The target was an HPt domain-containing protein from Bacteroidota.

Target sequence: MIDRETFSMTYDNFDKEVVVEIIDIFIAEYADRMAAIKKAIDERNFDGLNKCSHSLKGVVANFYDDTTHHLARQLEMKGKEEVIDGAEEIFLDLKAAAGSLLEELKDLRVQYV

Starting antibody Fv, numbered sequentially along each chain: VH: QVQLQQSGADLVRPGASVKLSCTASGFTVTDHSMHWVKQRPEQGLEWIGRIIPSKGDTKYAPKFQDKATLTADTSSNTAYLQLSSLTSEDTAVYYCGRNADFDSWGQGTTLTVSS VL: DIVMTQSQKLMSTSVGDRVSITCKASQIVDLLLAWYQQKPGQSPKPLIYLASRRFTGVPDRFTGSGSGTDFTLTINNVQSDDLADYFCLQGRSLPLTFGAGTKLELK

This is the structural model for those sequences.
């Protein structure tokens, strides 16, 4: 869930076209990002899990969705600590939260066109 | 074409106040956020604050909270920076800019505070 | 406050070279990073927004890259007109904060 007040505090400082552009980058990259994290978990690729989750955590920070950010951080730590136990459960929660973020961003985008 | 025209250089005494202006052409200030920065040699650029004229909303960097007041006059398409209780530390070049990505800059106003 | 660090204060180069100027944020700013060029006695000129997008009219020999905390401005085929100060700005969190700048000069 996007913190709409904090989102506005940041993006009211920019032209609407800039906001649309940053939302569109996330929309375009979403599927590949989810697939890369899932693949890293399935292959027990801890370095890949750490790096892909860290990258997602950074991108999600642009949108002030604490739930999705926290879940991405948990998977980042699983990769860093080389612990696979619980990673799939966290990924299922992340996929749900990030999917909701994606839909929320598509809706929010309409206000900026 | 987008342009920000700032008021001319000013020489003032310590303890005084000054009001610097930034007049927009090629766009309407109510459609954007308007920002101010201070530049001193060897100290770089410091963000003072910004105003969103359509909302009347202002935000300031903490070090400028009690020094600067940002206003805008939508009828003249002009943003203002007022600096109070001037000291030698306020001697600088002041820029206005459009939006948080500063996609347009004014030409700068040199302020000199001298006894 | 987010601290923007440009570790190289001065860089010497030759016309035709490729130069890379770095900017590092103390916290994640992801894509909300911009680059500017400033010549003595002039106001800053916008170069890059959203870490990698050129402002209108900026030559394509200027490229921005990076995300998160680590950003690079690359100038390909340096021209004498490119001799200036270059600095980054993060737009993610108030107060907005600038790098201290990197001066590019001829050898």
């Amino acid at each position: 869930m996007i913190d709409r007040e904090t989102f506005s505090m940041t993006y009211d400082n920019f032209d609407k076209e800039v906001v649309v552009e940053i939302i569109d980058i996330f929309i375009a990259e979403y599927a590949d990002r989810m697939a890369a994290i899932k693949k890293a978990i399935d292959e027990r690729n801890f370095d890949g899990l750490n790096k892909c989750s860290h990258s997602l955590k950074g991108v999600v920070a642009n949108f002030y969705d604490d739930t999705t950010h926290h879940l991405a951080r948990q998977l980042e730590m699983k990769g860093k600590e080389e612990v696979i136990d619980g990673a799939e459960e966290i990924f299922l929660d992340l996929k749900a939260a990030a999917g909701s973020l994606l839909e929320e961003l598509k809706d929010l985008r309409v206000q900026y066109v | 074409q987008v342009q920000l025209q700032q008021s001319g250089a000013d020489l003032v005494r310590p303890g005084a106040s000054v009001k610097l202006s930034c007049t927009a052409s090629g766009f309407t200030v109510t459609d954007h956020s308007m920002h101010w920065v201070k530049q001193r040699p060897e100290q770089g650029l410091e963000w003072i604050g910004r105003i969103i004229p359509s909302k009347g909303d202002t935000k300031y960097a903490p070090k400028f909270q009690d020094k600067a007041t940002l206003t805008a006059d939508t009828s003249s398409n002009t943003a203002y920076l007022q600096l109070s209780s001037l000291t030698s530390e306020d001697t600088a070049v002041y820029y206005c800019g459009r939006n948080a990505d500063f996609d347009s800059w004014g030409q700068g106003t040199t302020l000199t505070v001298s006894s | 406050d987010i601290v923007m660090t440009q570790s190289q204060k001065l860089m010497s180069t030759s016309v035709g070279d490729r130069v890379s100027i770095t900017c590092k944020a103390s916290q994640i700013v992801d894509l909300l990073l911009a680059w500017y060029q400033q010549k003595p006695g002039q106001s800053p000129k916008p170069l890059i927004y959203l870490a990698s997008r050129r402002f209108t009219g900026v030559p394509d020999r200027f490229t921005g890259s990076g995300s998160g905390t680590d950003f690079t401005l690359t100038i390909n085929n340096v021209q004498s007109d490119d001799l200036a100060d270059y600095f980054c700005l993060q737009g993610r969190s108030l107060p907005l904060t600038f790098g201290a700048g990197t001066k590019l000069e001829l050898k």

All structures and binding outcomes here were predicted by computer, and none was measured.

The first candidate carried the light-chain mutations L:L32I/L:R92L (L: and H: mark the antibody's chains; target residues have no prefix). Computed binding went down sharply. In the starting design, L:L32 in CDR-L1 lay against Y11, F14 and I22, while L:R92 in CDR-L3 hydrogen-bonded to T10 and the backbone of A61. The candidate could not be placed reliably on the target, and the effects of its mutations could not be separated. The starting design remained the template.

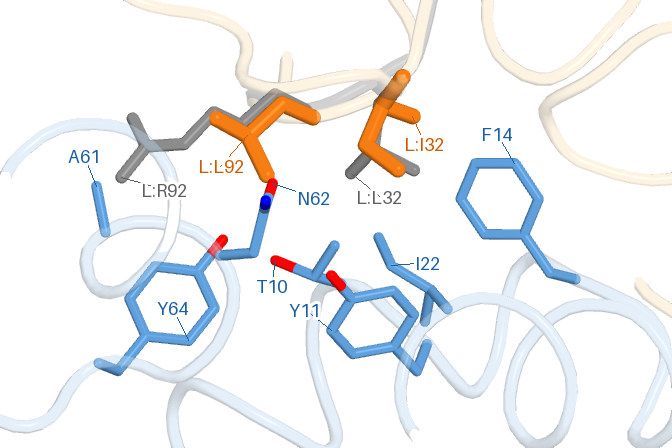
L:L32I/L:R92L laid onto the earlier pose near Y11, F14, I22 and A61, with old side chains gray, new ones orange and target residues blue. Only one of the repeated predictions is pictured each time, with dashes for its possible hydrogen bonds; only those that persist from model to model count as bonds in the text.

With H:G56D/H:N99S, the modelled interface improved. In CDR-H3, serine kept the asparagine's hydrogen bond to D15 while giving up its packing against F14. Position H:56 in CDR-H2 made no lasting contact in either form. Packing also shifted elsewhere, with L:Y49 settling against E21 and L:R92 against Y64. A smaller residue at H:99 may have eased the fit, although neither mutation was tested alone. This candidate became the template.

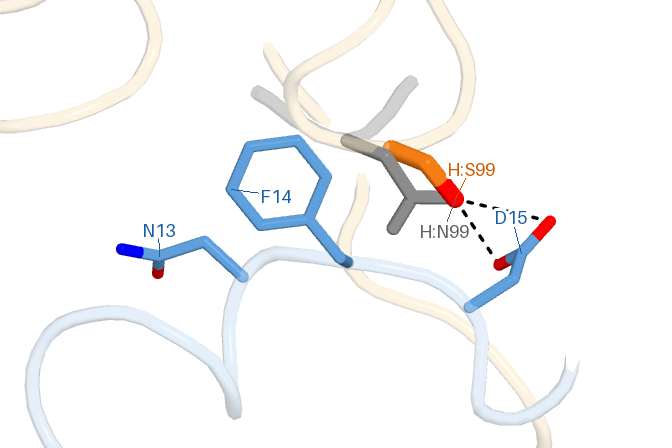
H:N99S beside target residues N13, F14 and D15.

Next came L:L50R in CDR-L2, and predicted affinity fell steeply. Leucine had rested on V18 and E21 of a target helix. Arginine formed a salt bridge with E21 and touched I22, but it left V18, and neighbouring L:Y49 lost its hold on E21. The new charge pair apparently could not repay the disruption of a partly hydrophobic patch.

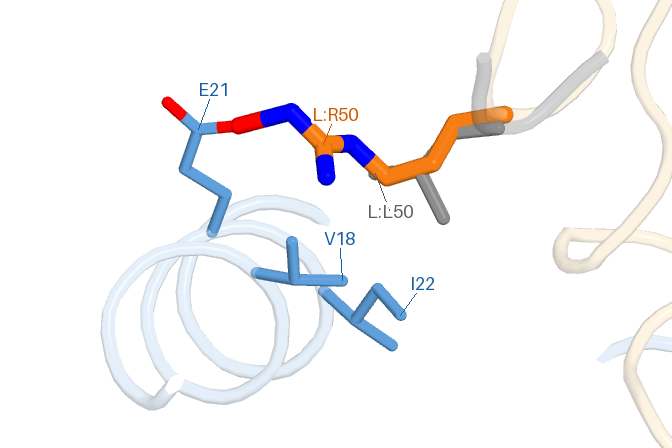
L:L50R with V18, E21 and I22.

The single mutation H:D101T in CDR-H3 raised predicted affinity. Aspartate had only grazed F14 and V18, whereas threonine packed against both. Its methyl group and lack of charge probably suited these nonpolar side chains better than a carboxylate, which is costly to strip of water. In the light chain, L:R92 and the backbone of L:V29 gained hydrogen bonds to N62. The mutation was carried forward.

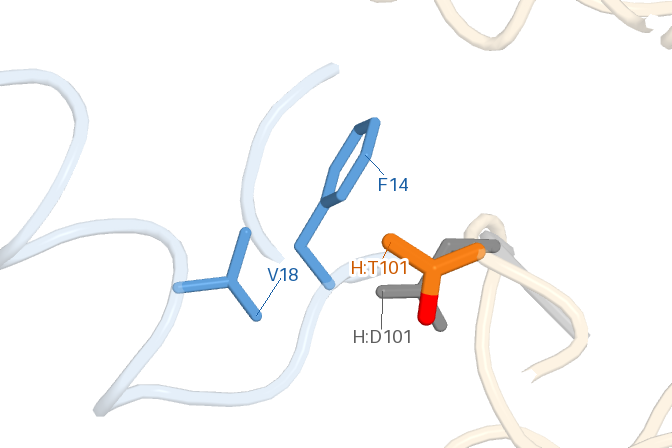
H:D101T with F14 and V18.

When H:S33R/L:D30T/L:R53L/L:L94F was introduced, the modelled interface deteriorated badly. Serine in CDR-H1 had bonded to the backbone of N13; arginine reached the backbones of D12 and F14 instead, and L:T30 bonded to N62. However, the salt bridges from L:R53 to E21 and from H:K55 to D12 disappeared, and L:F94 found no steady partner. These losses may have outweighed the new hydrogen bonds.

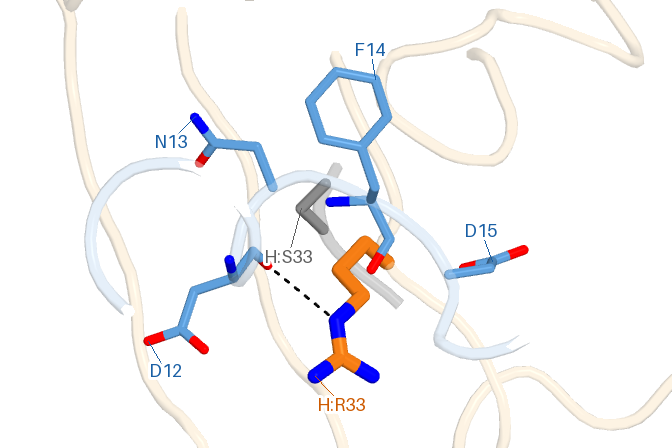
H:S33R along target residues D12 to D15.

For H:H32K/H:S33Q/H:S99R/L:R92T, computed binding went far down, and no dependable binding arrangement emerged. The template had used H:H32 to bond with D15, H:S33 with the N13 backbone, and L:R92 with N62 and Y64. Long side chains may have crowded the region around N13 and D15, but there were no trustworthy new contacts to confirm this.

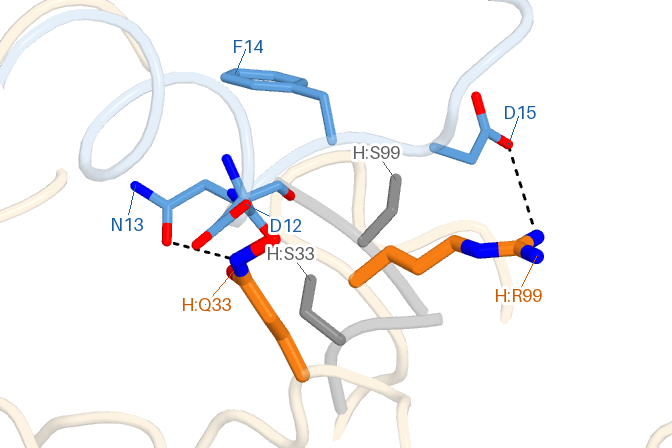
H:S33Q/H:S99R with D12, N13, F14 and D15.

The combination H:S33Y/H:T101M/L:D30H/L:L32H brought a large fall in predicted affinity. The antibody sat differently on the target: H:Y33 lay against D66 and H69, and H:M101 against T67, H70 and L71. Neither new histidine made a substantial contact. Replacing the residues that had held N13, F14 and the nearby hydrophobic surface probably undermined the original binding mode.

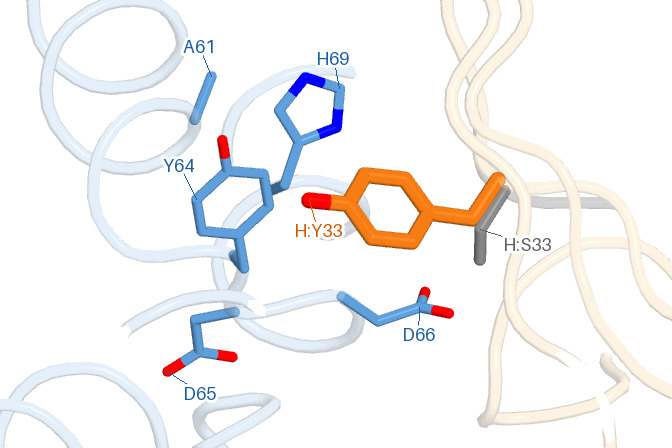
H:S33Y near target residues Y64, D66 and H69, with the old binder laid onto the new pose.

Computed binding went down with H:S99G. Both serine and glycine only brushed N13 and D15 in these models, and H:R98 even gained a salt bridge to D15, so the contacts did not explain the decline. One possibility is that glycine made CDR-H3 too flexible.

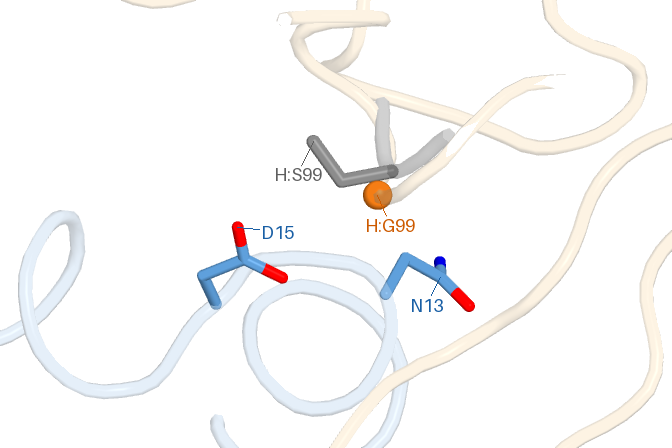
H:S99G with N13 and D15.

The mutation H:V29I in CDR-H1 left predicted affinity essentially unchanged. Neither residue engaged the target steadily, so the extra carbon presumably had little to act on. The template kept its valine.

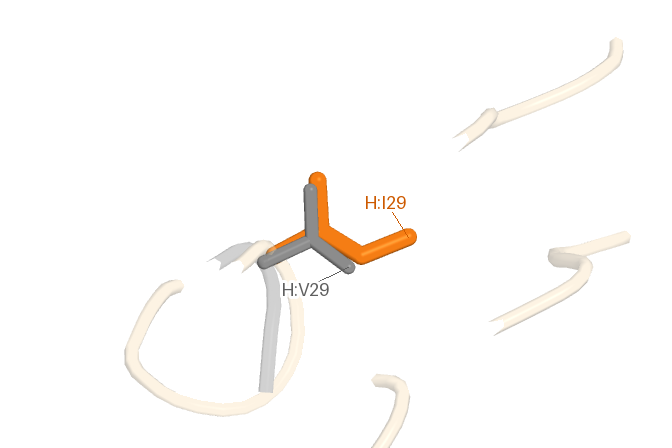
H:V29I, with no target residue close enough to draw.

The next candidate, H:S33Q/L:D30E/L:L32D/L:Y49V, sent computed binding sharply down. Its position on the target was uncertain, leaving only the old contacts to interpret. L:L32D put a charge where leucine had met Y11, F14 and I22, and L:Y49V removed the framework tyrosine that bonded to E21. Either was a plausible cause, though the other mutations could have contributed.

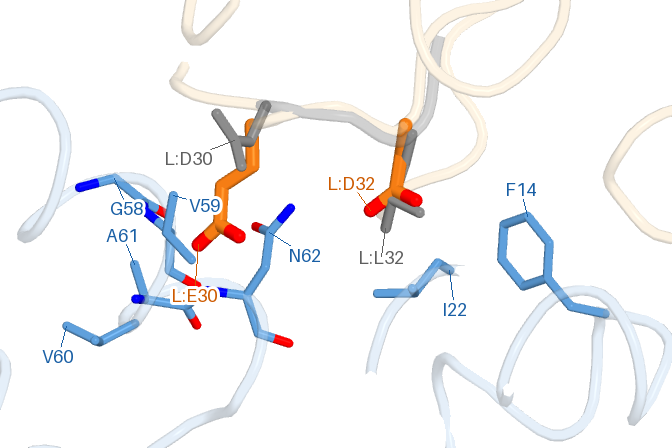
L:D30E/L:L32D laid onto the earlier pose near F14, I22, V59 and N62.

After H:A100V/L:L50F, the modelled interface deteriorated severely. H:A100 in CDR-H3 had nestled against N13 and F14, with a backbone-to-backbone hydrogen bond to N13, while L:L50 had covered V18, E21 and I22. The antibody now docked differently, with H:V100 on E89 and L:F50 on T67, H70 and L71. Both replacements were hydrophobic but larger, suggesting that at least one of the original sites lacked room.

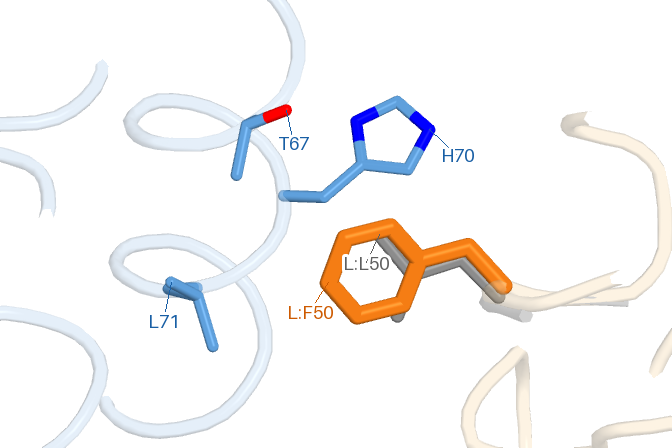
L:L50F with target residues T67, H70 and L71, the old binder laid onto the new pose.

Predicted affinity fell with L:L96F in CDR-L3. The ring reached N13, which leucine had not, but L:I28 lost its contact with G58 and L:V29 its backbone hydrogen bond to N62. A gain in one loop seemed to come at a greater cost in another, and the template stayed as it was.

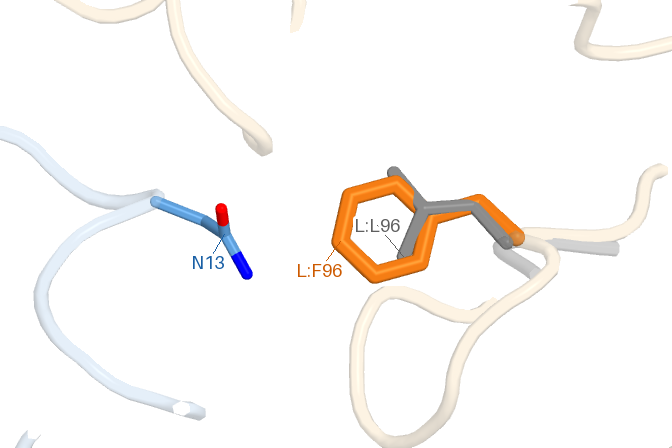
L:L96F beside N13.

With H:R50Q in CDR-H2, computed binding went down a long way. Glutamine still hydrogen-bonded to N13, as arginine had, and the loss of the bond between L:V29 and N62 hardly accounted for so large an effect. Arginine's reach, or its positive charge near the acidic D12 and D15, may have mattered.

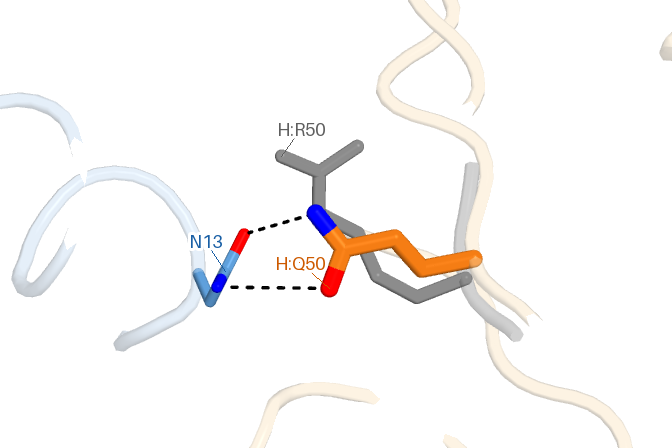
H:R50Q beside N13.

The combination H:P53L/L:A51K/L:R92M/L:L96F improved the modelled interface. At L:92, arginine had hydrogen-bonded to N62 and Y64; methionine packed against both and bonded to Y64 through its own backbone. L:F96 again reached N13, while L:L31 gained packing on I22 and a backbone bond to N62. Neither H:53 nor L:51 contacted the target steadily, before or after. Because L:L96F alone had been unfavorable, the flexible, uncharged methionine was a plausible contributor, but its effect was not isolated. All four mutations entered the template.

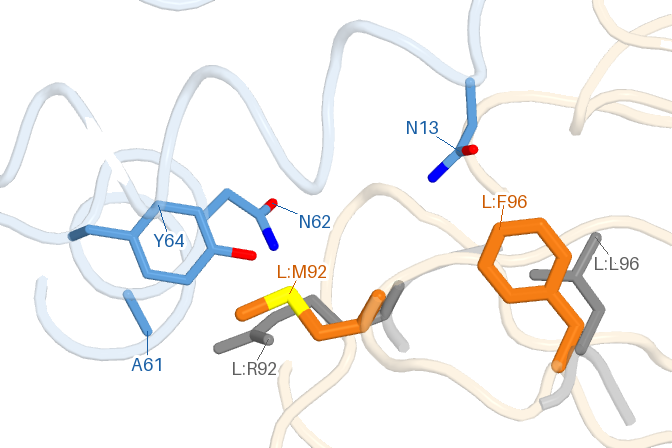
L:R92M/L:L96F with N13, A61, N62 and Y64.

For H:S99R/L:D30A/L:G91L/L:L94F, predicted affinity fell heavily. New contacts did form: H:R99 made a salt bridge with D15, L:L91 met F14, and L:F94 met M9. Yet alanine at L:30 gave up the packing on G58 and V59, H:H32 lost its bond to D15, and H:T101 left V18. The added bulk may have displaced contacts that were worth more.

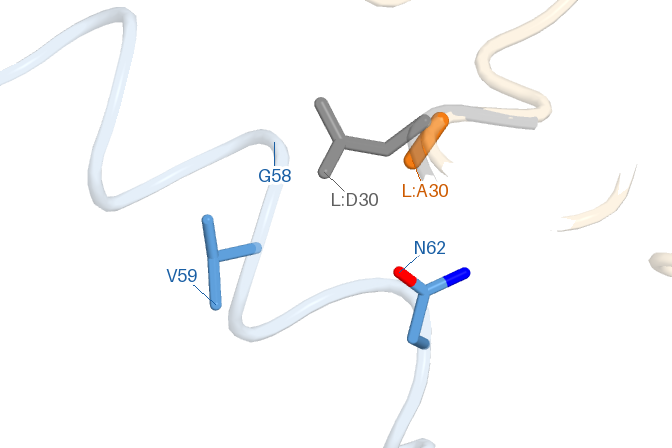
L:D30A with G58, V59 and N62.

Computed binding held about level with H:S99A. Serine hydrogen-bonded to D15 in this template, whereas alanine merely skimmed N13 and D15. The hydroxyl therefore appeared dispensable, and having a small side chain seemed more important. Serine was retained.

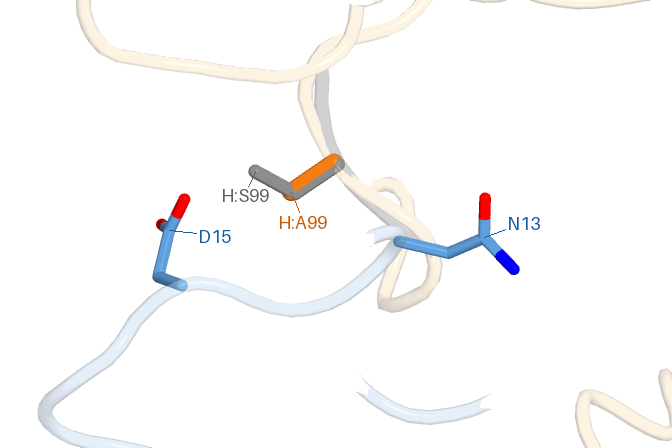
H:S99A with N13 and D15.

The pair H:S99N/L:M92R restored two starting residues, and the modelled interface deteriorated greatly. Asparagine touched D15 without serine's hydrogen bond. Arginine bonded to Y64 and the A61 backbone but lacked methionine's packing on N62. H:T101 also lost V18, and L:V29 its bond to N62. The result supported the earlier mutations at these positions taken together, without showing which mattered more.

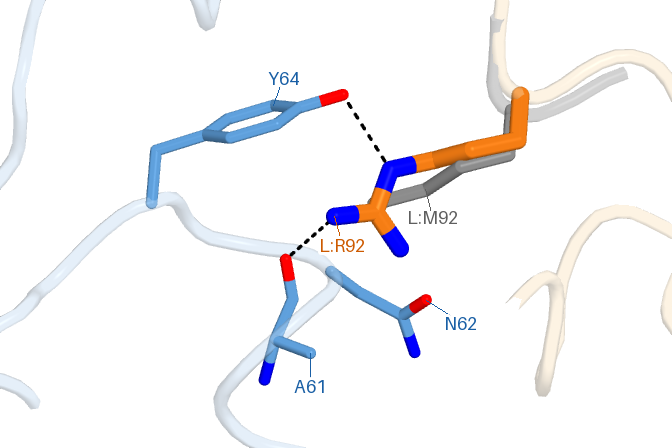
L:M92R with A61, N62 and Y64.

With H:D31N in CDR-H1, predicted affinity scarcely moved. Aspartate had only a glancing contact with D15, and asparagine had no stable one, so this charge was probably too peripheral to matter. The mutation was not kept.

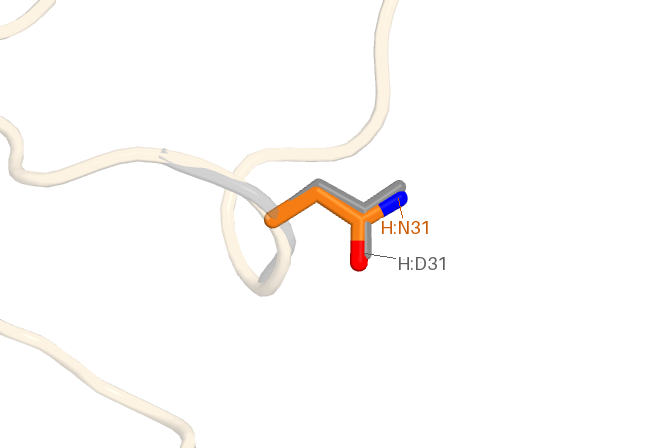
H:D31N, with no target residue close enough to draw.

The best design overall carried H:P53L/H:G56D/H:N99S/H:D101T/L:A51K/L:R92M/L:L96F. Its computed binding was far above that of the starting design, and its interface was modelled with confidence.

Final sequence: VH: QVQLQQSGADLVRPGASVKLSCTASGFTVTDHSMHWVKQRPEQGLEWIGRIILSKDDTKYAPKFQDKATLTADTSSNTAYLQLSSLTSEDTAVYYCGRSATFDSWGQGTTLTVSS VL: DIVMTQSQKLMSTSVGDRVSITCKASQIVDLLLAWYQQKPGQSPKPLIYLKSRRFTGVPDRFTGSGSGTDFTLTINNVQSDDLADYFCLQGMSLPFTFGAGTKLELK

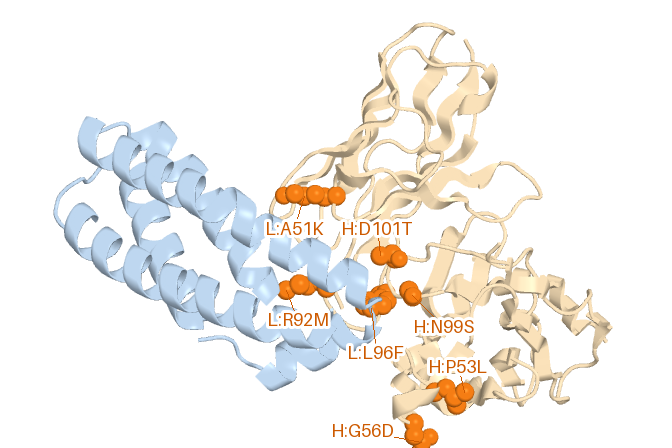
The whole final complex, with the target pale blue, the binder pale orange and side chains that differ from the start as orange spheres.

The predictions favored a binder that held the target's D12 to D15 stretch with polar groups: H:K55 paired with D12, H:R50 and H:S33 bonded to N13, and H:H32 bonded to D15. Glutamine was no substitute for arginine at H:50. Small residues suited the positions alongside this stretch, with serine at H:33, alanine at H:100, and serine or alanine, but not glycine, at H:99.

On the hydrophobic surface formed by Y11, F14, V18, I22 and I25, the models preferred uncharged side chains of moderate size: threonine at H:101 and leucines at L:31, L:32 and L:50. The adjacent E21 was served by L:Y49 and L:R53. Around N62 and Y64, the favored arrangement combined CDR-L1 backbone hydrogen bonds with methionine at L:92.

The predictions argued against placing charge on the hydrophobic surface and, on evidence from combined mutations only, against enlarging the small residues facing N13 to D15. New salt bridges or aromatic contacts did not by themselves raise predicted affinity when established contacts were lost in exchange.